# Mutating a nanobody against a gramicidin synthase carrier domain

The target is the carrier domain of linear gramicidin synthase subunit C from Brevibacillus parabrevis.

Target sequence: APRTPTEEMVANIWAQLLSVEKIGVHDDFFERGGHSLLATQAISRLRQAFGVELPLRMLFDHPTTAAISTQIASLL

Starting nanobody, numbered sequentially rather than by an antibody scheme: ELQLVESGGGLVQAGGSLTVSCAASGDLSGIFFMGWSRQAPGKERELVAEINSSATPFYADTVKGRFTISRDNAKNTLYLQMNSLKPEDTAMYYCAAFQDGGYGTYRHWGQGTQVTVSG

This is the structural model for those sequences.
Amino acid sequence: APRTPTEEMVANIWAQLLSVEKIGVHDDFFERGGHSLLATQAISRLRQAFGVELPLRMLFDHPTTAAISTQIASLL
Amino acid sequence: ELQLVESGGGLVQAGGSLTVSCAASGDLSGIFFMGWSRQAPGKERELVAEINSSATPFYADTVKGRFTISRDNAKNTLYLQMNSLKPEDTAMYYCAAFQDGGYGTYRHWGQGTQVTVSG
Repeated sequence: APRTPTEEMVANIWAQLLSVEKIGVHDDFFERGGHSLLATQAISRLRQAFGVELPLRMLFDHPTTAAISTQIASLL
Repeated sequence: ELQLVESGGGLVQAGGSLTVSCAASGDLSGIFFMGWSRQAPGKERELVAEINSSATPFYADTVKGRFTISRDNAKNTLYLQMNSLKPEDTAMYYCAAFQDGGYGTYRHWGQGTQVTVSG
């Protein structure tokens, strides 16, 4: 389950994009069906939600809700 | 300068198998996804299968269980093994790569290879 507000927001974005009701914080975006268009949409939504500049590589290097949330927090 | 060249298309009987290949050359840095899309006459291009840099595959529901995507990183070649082919699979098959462009991302397309499945 999400442990921080950042993790909760990321998990909700993942769930919406992947069309599932819930995403665990250790679920890998790509393993859950994240393809090229969804990855682009994910990064766009994250940039908008948190007001940070995130390259798409960040999602590949940190593909879980927990991992990318740590990176986002470091940019806030 | 990334270039994608497809090959291996052809005519095949329904129920048969075929493998199409895509050779990548030029600037290969930052490729996040490679995949196959197809376009039948009068239809929109649709994503068929995709594989990311960690070798995680994605398949459209219409091809799951019949098609297998794979990538040979030593040869910079993407493959699509198509089994149990149906006339509905007849289309031009395009290789695509999704590359990091610094400001955003670039999608690159090959010229396509025709797959025709006859009943």

All structures and effects on binding described here are computed predictions, not measurements.

1. The nanobody's Phe33, in CDR1, sits among the target's Phe30, His35, Ser36, Ala39 and Phe60, while Glu50, in CDR2, hydrogen-bonds to target Ser36. Should F33Y with E50K be avoided? Yes, predicted binding drops sharply, and the starting design stays. No reliable bound structure emerges. Lysine cannot accept hydrogen bonds as glutamate does, and tyrosine brings a hydroxyl into a largely nonpolar site, so either could be responsible.

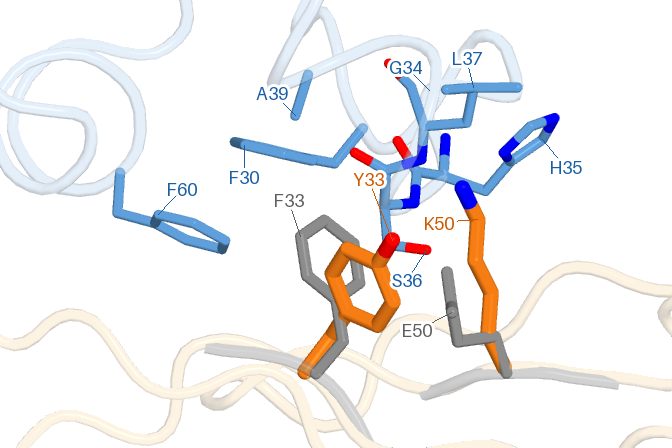
F33Y and E50K are overlaid on the earlier pose near target His35, Ser36 and Phe60, with old side chains gray, new ones orange and target residues blue. In every panel, a dashed line is a polar contact in that particular model; the text goes by what most predictions agree on, which may be fewer bonds.

2. Binder Phe32 touches target Leu56, Arg57 and Phe60, Thr56 touches target Phe30, and Arg107, in CDR3, hydrogen-bonds to target Ser36. Is F32L with T56I and R107T a gain, a loss or neutral? Neutral, by prediction, so the starting design stays. Ile56 adds contact with target Glu31, but Leu32 misses Arg57, and both Thr107 and binder Phe98 are out of touch with Ser36. These changes may offset one another.

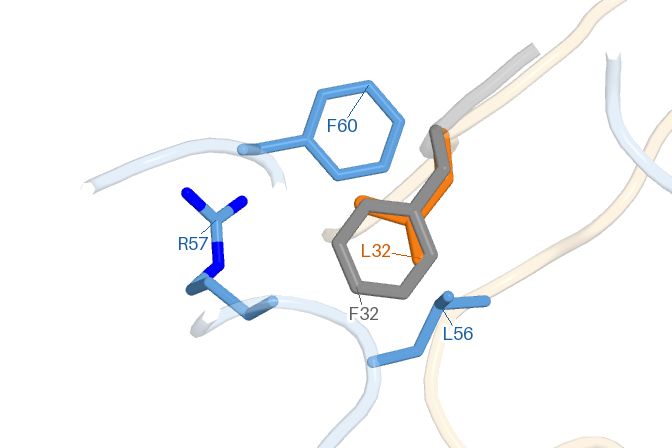
F32L is shown beside target Leu56, Arg57 and Phe60.

3. Binder Phe32 lies against target Leu56, Arg57 and Phe60, and Phe58, in CDR2, against target His35. What are F32W and F58M likely to do to binding? Likely diminish it, and neither is kept. The pose is too uncertain to interpret. Tryptophan may be too bulky, or His35 may prefer a flat ring to flexible methionine.

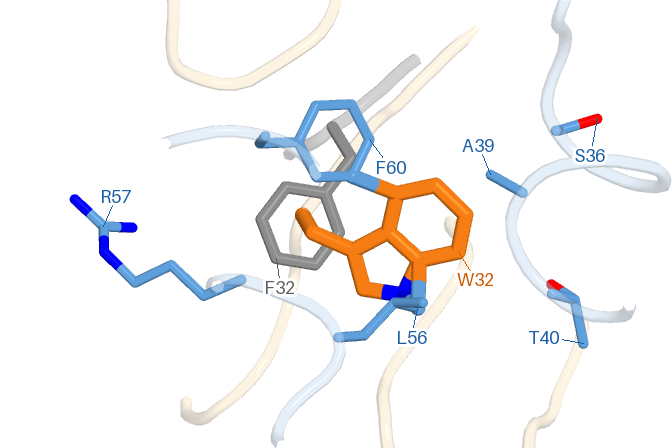
F32W is shown with target residues including Leu56, Arg57 and Phe60.

4. The binder's Phe33 and Phe58 both touch target His35, with Phe33 also reaching the nearby target rings of Phe30 and Phe60. Should F33S with F58N be avoided? Yes, modelled binding falls steeply, and the pair is dropped. The nanobody has no dependable placement, plausibly because small polar side chains cannot replace the packing surface of the rings.

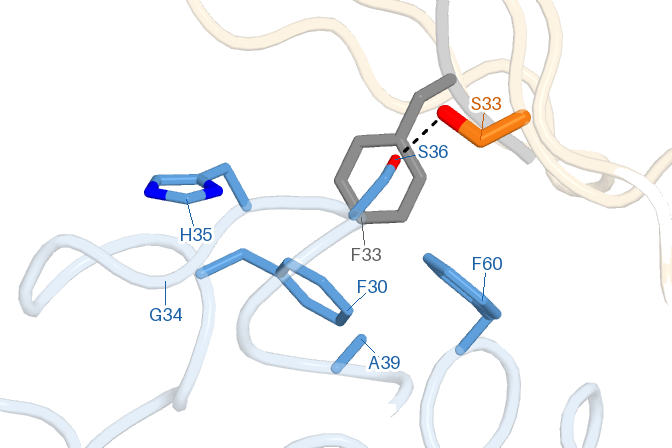
F33S appears among target Phe30, His35, Ser36, Ala39 and Phe60.

5. In CDR2, Ser54 makes no consistent contact, and Phe58 rests on target His35. Does S54R with F58Y count as gain, loss or neutral? A predicted gain, making this the best design so far. Arg54 lies against target Phe60 and hydrogen-bonds to its backbone, Tyr58 keeps the His35 contact, and binder Thr56 picks up target Glu31. Arginine's longer reach is a plausible cause, although tyrosine may contribute.

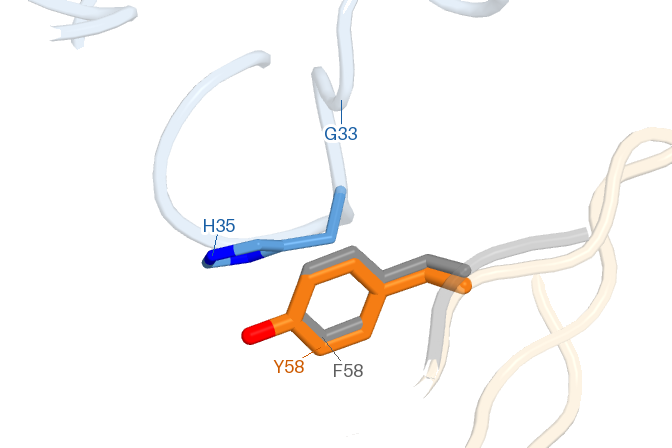
F58Y is shown beside target Gly33 and His35.

6. In CDR3, Phe98 touches target Ser36 and Leu56, Thr105 touches Leu56, and Arg107 now only grazes Ser36. What are F98I, T105S and R107K likely to do? Likely weaken binding, so design 5 stays. Ile98 and Ser105 only brush the target, and Lys107 makes no lasting contact. Elsewhere the effects are mixed: binder Gly104 gains a backbone hydrogen bond to target Thr40, while framework Leu47 leaves target His35. Thinner packing around Leu56 may explain the loss.

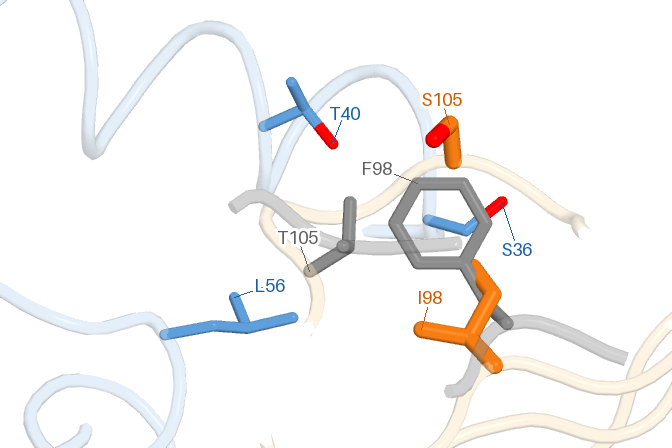
F98I and T105S are shown with target Ser36, Thr40 and Leu56.

7. Binder Phe32 covers target Leu56, Arg57 and Phe60, and Asp100, in CDR3, forms a salt bridge with Arg57. Should F32I with D100Y be avoided? Yes, computed binding drops, and neither is kept. Ile32 no longer reaches Arg57. Tyr100 rests against target Pro55 and Arg57, but that packing probably fails to make up for the lost charge pair.

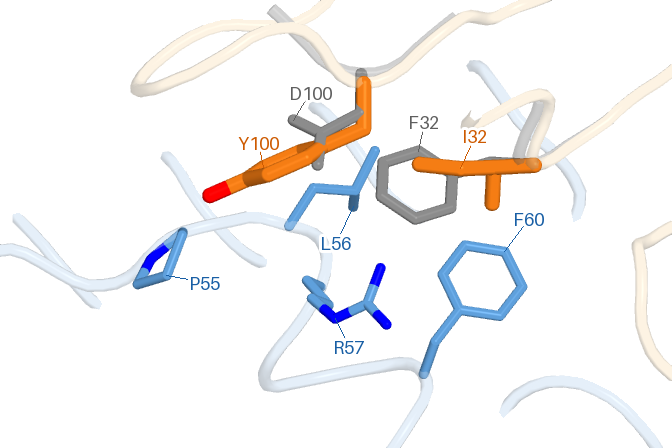
F32I and D100Y appear beside target Pro55, Leu56, Arg57 and Phe60.

8. Binder Tyr58 touches target His35, and Asp100 pairs with target Arg57. Is Y58H with D100T a gain, a loss or neutral? A large predicted loss, leaving design 5 in place. There is no trustworthy pose to inspect. Threonine cannot form the salt bridge, and histidine's smaller, more polar ring may cover His35 less well.

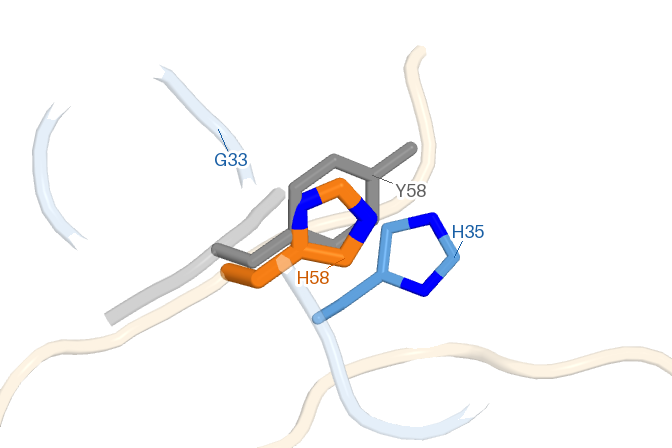
Y58H is shown near target Gly33 and His35.

9. Binder Phe33 fills the site between target Phe30, His35 and Phe60, while Arg107 skims target Ser36. What are F33Y and R107W likely to do to binding? Likely diminish it greatly, so both are discarded. No clear binding mode emerges. The recurrence of F33Y from design 1 casts suspicion on the hydroxyl, but bulky Trp107 could also interfere.

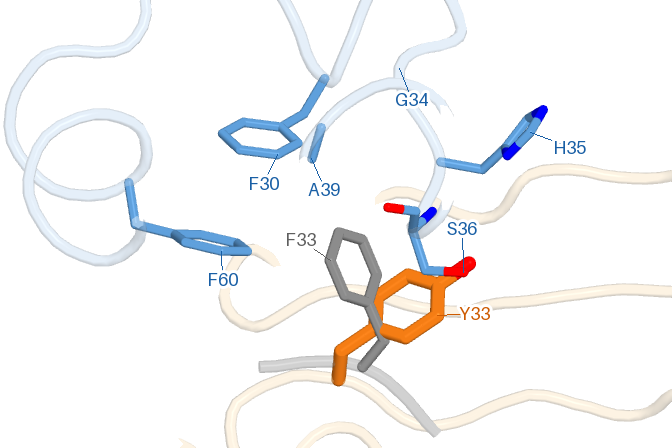
F33Y is overlaid on the earlier pose among target Phe30, His35, Ser36 and Phe60.

10. Binder Phe32 contacts target Leu56, Arg57 and Phe60, and Phe98 contacts target Ser36 and Leu56. Should the pairing of F32L and F98L be avoided here? Yes, predicted binding drops, and design 5 stays. Leu32 loses Arg57, and Leu98 only grazes its neighbors. Shrinking both side chains may loosen the packing more than new contacts, such as binder Gly104's hydrogen bond to target Thr40, can repay.

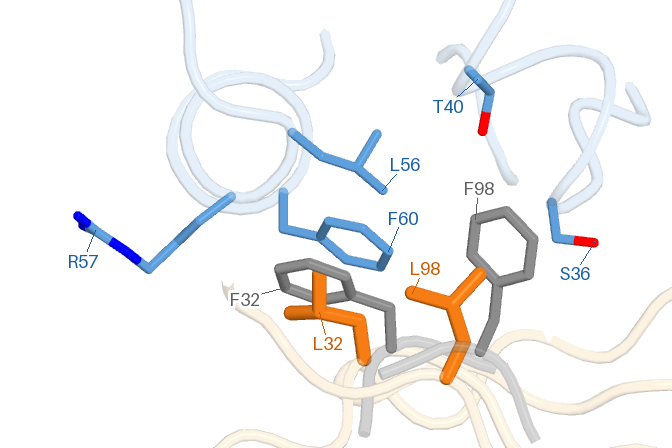
F32L and F98L are shown with target Ser36, Leu56, Arg57 and Phe60.

11. Binder Phe32 rests on target Leu56, Arg57 and Phe60, Ser53 just reaches Phe60, and Asp100 pairs with Arg57. Is F32L with S53I and D100E a gain, a loss or neutral? A computed gain, and all three are carried forward. Leu32 keeps the ring's partners, and Ile53 settles against Phe60. Glu100 lies along target Pro55 and Leu56 and hydrogen-bonds to the backbone of Leu56 and Arg57. Its extra methylene probably brings the carboxylate to exposed amides at the start of that helix, though the credit cannot be divided among the mutations.

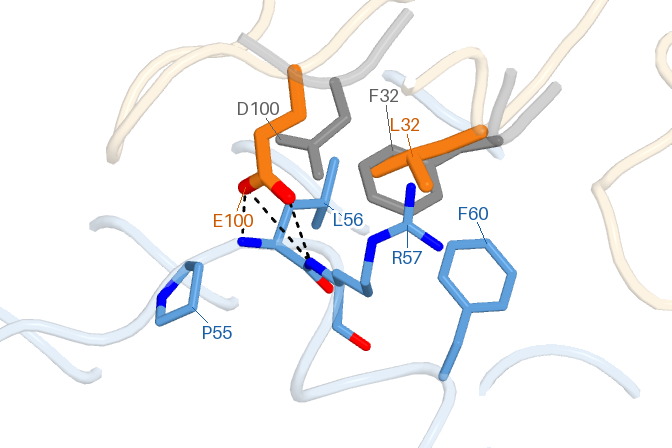
F32L and D100E appear with target Pro55, Leu56, Arg57 and Phe60.

12. Neither Gly30 in CDR1 nor Tyr103 in CDR3 holds a consistent target contact at this stage. What are G30N and Y103L likely to do? Likely next to nothing, so design 11 stays. Asn30 hydrogen-bonds to target Arg57, while Leu103 touches target Glu53 and Pro55 and makes a backbone hydrogen bond to target Arg47. The contacts alone do not explain why no benefit follows.

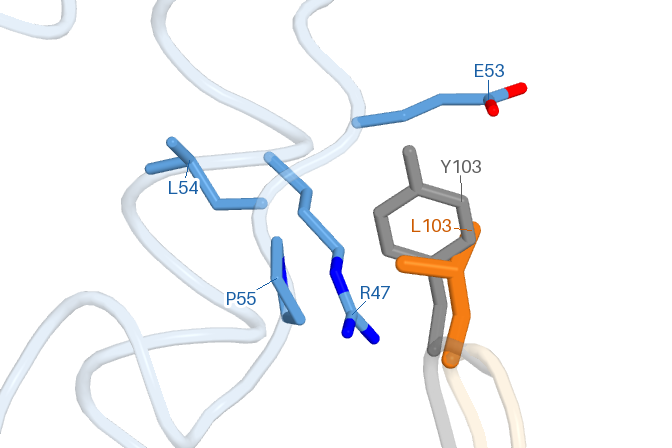
Y103L is shown beside target Arg47, Glu53, Leu54 and Pro55.

13. Binder Gly30 has no regular partner, whereas Phe33 touches target Phe30, His35, Ser36, Ala39 and Phe60. Should G30L with F33W be avoided? Yes, expected binding falls sharply, and neither is kept. Leu30 only brushes target Arg57, and Trp33 trades Phe30 for target Leu56. That shift suggests the larger ring cannot sit where phenylalanine does.

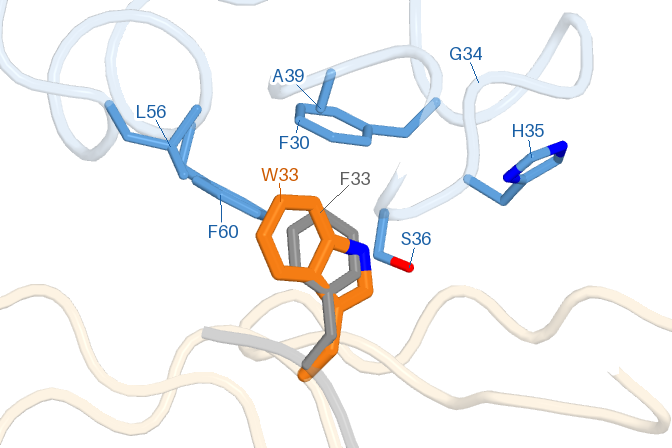
F33W appears among target Phe30, His35, Ser36, Leu56 and Phe60.

14. In CDR3, Phe98 now touches only target Ser36, and Gly101 has no stable contact. Does F98L with G101I count as gain, loss or neutral? A predicted gain, giving a new best design so far. Leu98 still touches Ser36, and Ile101 finds no steady partner, so these contacts leave the result unexplained. Replacing glycine might stiffen the loop. F98L was also part of a loss in design 10, so its surroundings may matter.

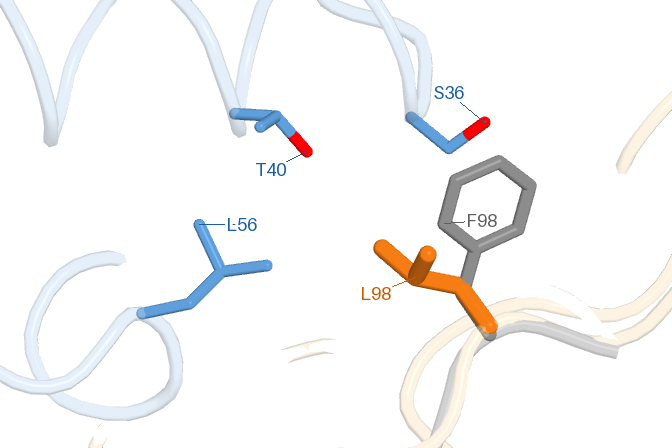
F98L is shown with target Ser36, Thr40 and Leu56.

15. Binder Leu32 touches target Leu56, Arg57 and Phe60, Phe33 occupies the site beside target Phe30, and Tyr58 covers target His35. What are L32R, F33Y and Y58P likely to do to binding? Likely reduce it severely, so design 14 stays. Arg32 puts a positive charge near Arg57, Pro58 touches target Gly33 instead of His35, and binder Ala55 replaces Thr56 against Phe30. Tyr33 keeps its packing and hydrogen-bonds to the backbone of target Gly34 and His35, so its hydroxyl can be accommodated. Repulsion and the lost ring at position 58 are plausible causes.

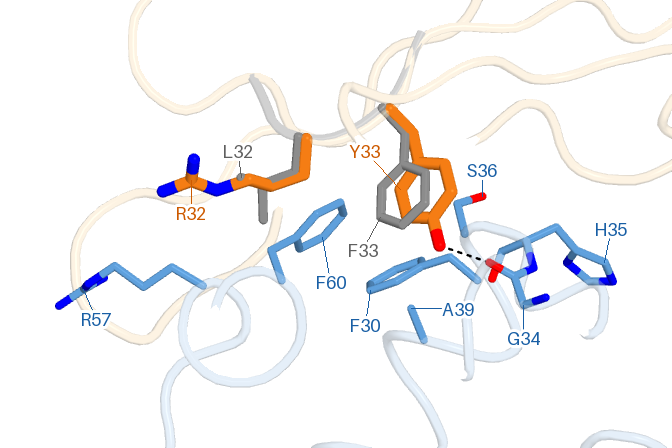
F33Y and L32R appear with target Gly34, His35, Arg57 and Phe60.

16. Binder Leu98 touches target Ser36. Tyr103 now lies along target Glu53, Leu54 and Pro55, with a backbone hydrogen bond to target Arg47. Should L98I with Y103R be avoided? Yes, modelled binding drops, and neither is kept. Arg103 forms a salt bridge with Glu53 but gives up tyrosine's other partners. Ile98 makes only glancing contact, and binder Thr105 leaves target Leu56. The charge pair seems not to replace the lost packing.

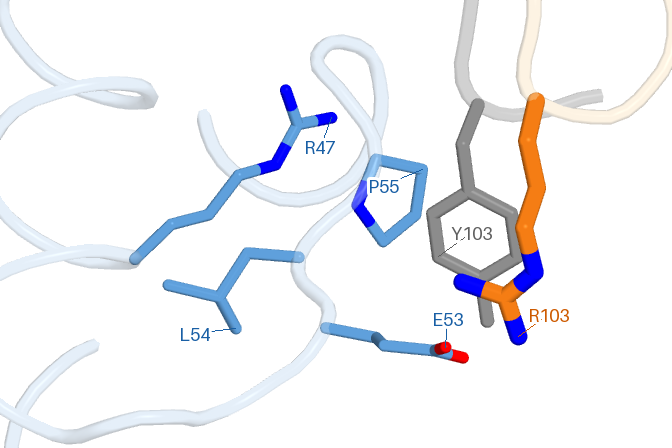
Y103R is shown beside target Arg47, Glu53, Leu54 and Pro55.

17. In CDR2, Glu50 hydrogen-bonds to target Ser36, Ile53 touches target Phe60, and Tyr58 touches target His35. Is E50S with I53Q and Y58H a gain, a loss or neutral? A large computed loss, and design 14 stays. The bound arrangement is uncertain. Serine is probably too short to reach Ser36, and the other mutations make packing positions more polar.

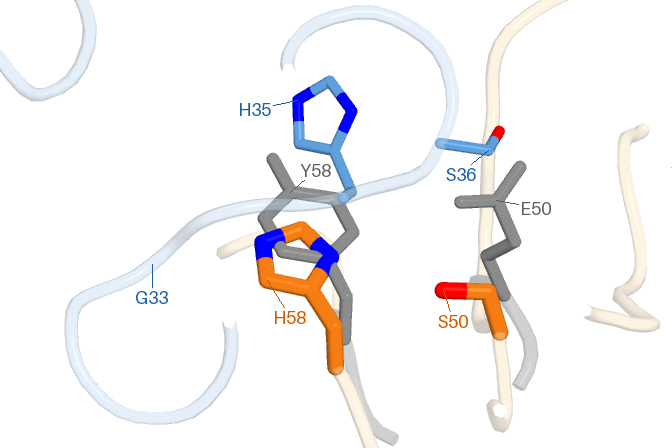
Y58H and E50S are shown with target Gly33, His35 and Ser36.

18. Binder Arg54 engages target Phe60 and now forms a salt bridge with target Asp61, while Leu98 touches target Ser36. What are R54Y and L98F likely to do to binding? Likely diminish it greatly, so neither is kept. Tyr54 hydrogen-bonds to Asp61 but loses the charge pair and Phe60. Phe98 moves to target Leu37, and binder Phe33 exchanges target Phe30, His35 and Ala39 for Leu37 and Thr40. Since earlier designs tolerate Phe98, losing Arg54 is the likelier cause of this apparent slip.

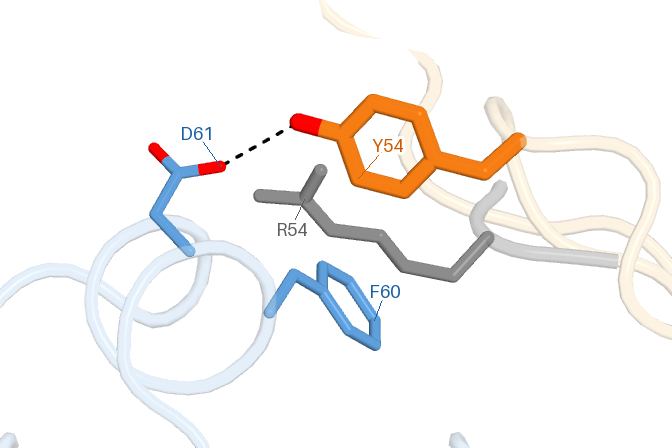
R54Y is shown beside target Phe60 and Asp61.

The best design overall is design 14, carrying F32L, S53I, S54R, F58Y, F98L, D100E and G101I. Its predicted binding is far better than that of the starting nanobody, and its interface is modelled with confidence.

Final sequence: ELQLVESGGGLVQAGGSLTVSCAASGDLSGILFMGWSRQAPGKERELVAEINIRATPYYADTVKGRFTISRDNAKNTLYLQMNSLKPEDTAMYYCAALQEIGYGTYRHWGQGTQVTVSG

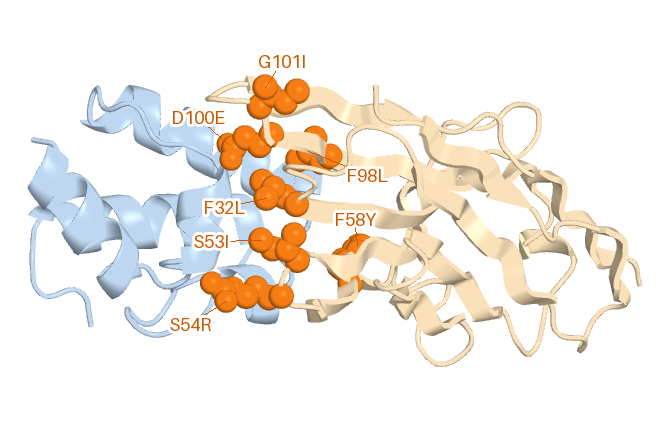
The whole final complex is shown with the target pale blue, the binder pale orange and side chains that differ from the start as orange spheres.

What does this target want from a binder? Every design changes several residues, so preferences at single positions are inferences. The predictions favor a core of binder Phe33 among target Phe30, His35, Ser36, Ala39 and Phe60, with Glu50 hydrogen-bonding to Ser36 and a tyrosine or phenylalanine at position 58 against His35.

Around that core, they favor nonpolar binder side chains such as Leu32 and Ile53 on the target's Leu56 and Phe60 patch, flanked by long, complementary charges: Arg54 toward target Asp61, and Glu100 toward target Arg57 and the neighboring backbone. Binder Tyr103 covers the stretch from target Glu53 to Pro55, where leucine also appears tolerable, and Leu98 is favored in company with Ile101.

The predictions argue against replacing binder Phe33 with serine, tyrosine or tryptophan, removing the charges at positions 50, 54 or 100, or placing a positive charge beside target Arg57. Isoleucine at binder position 98 and histidine or nonaromatic residues at 58 appear only in designs with weaker predicted binding.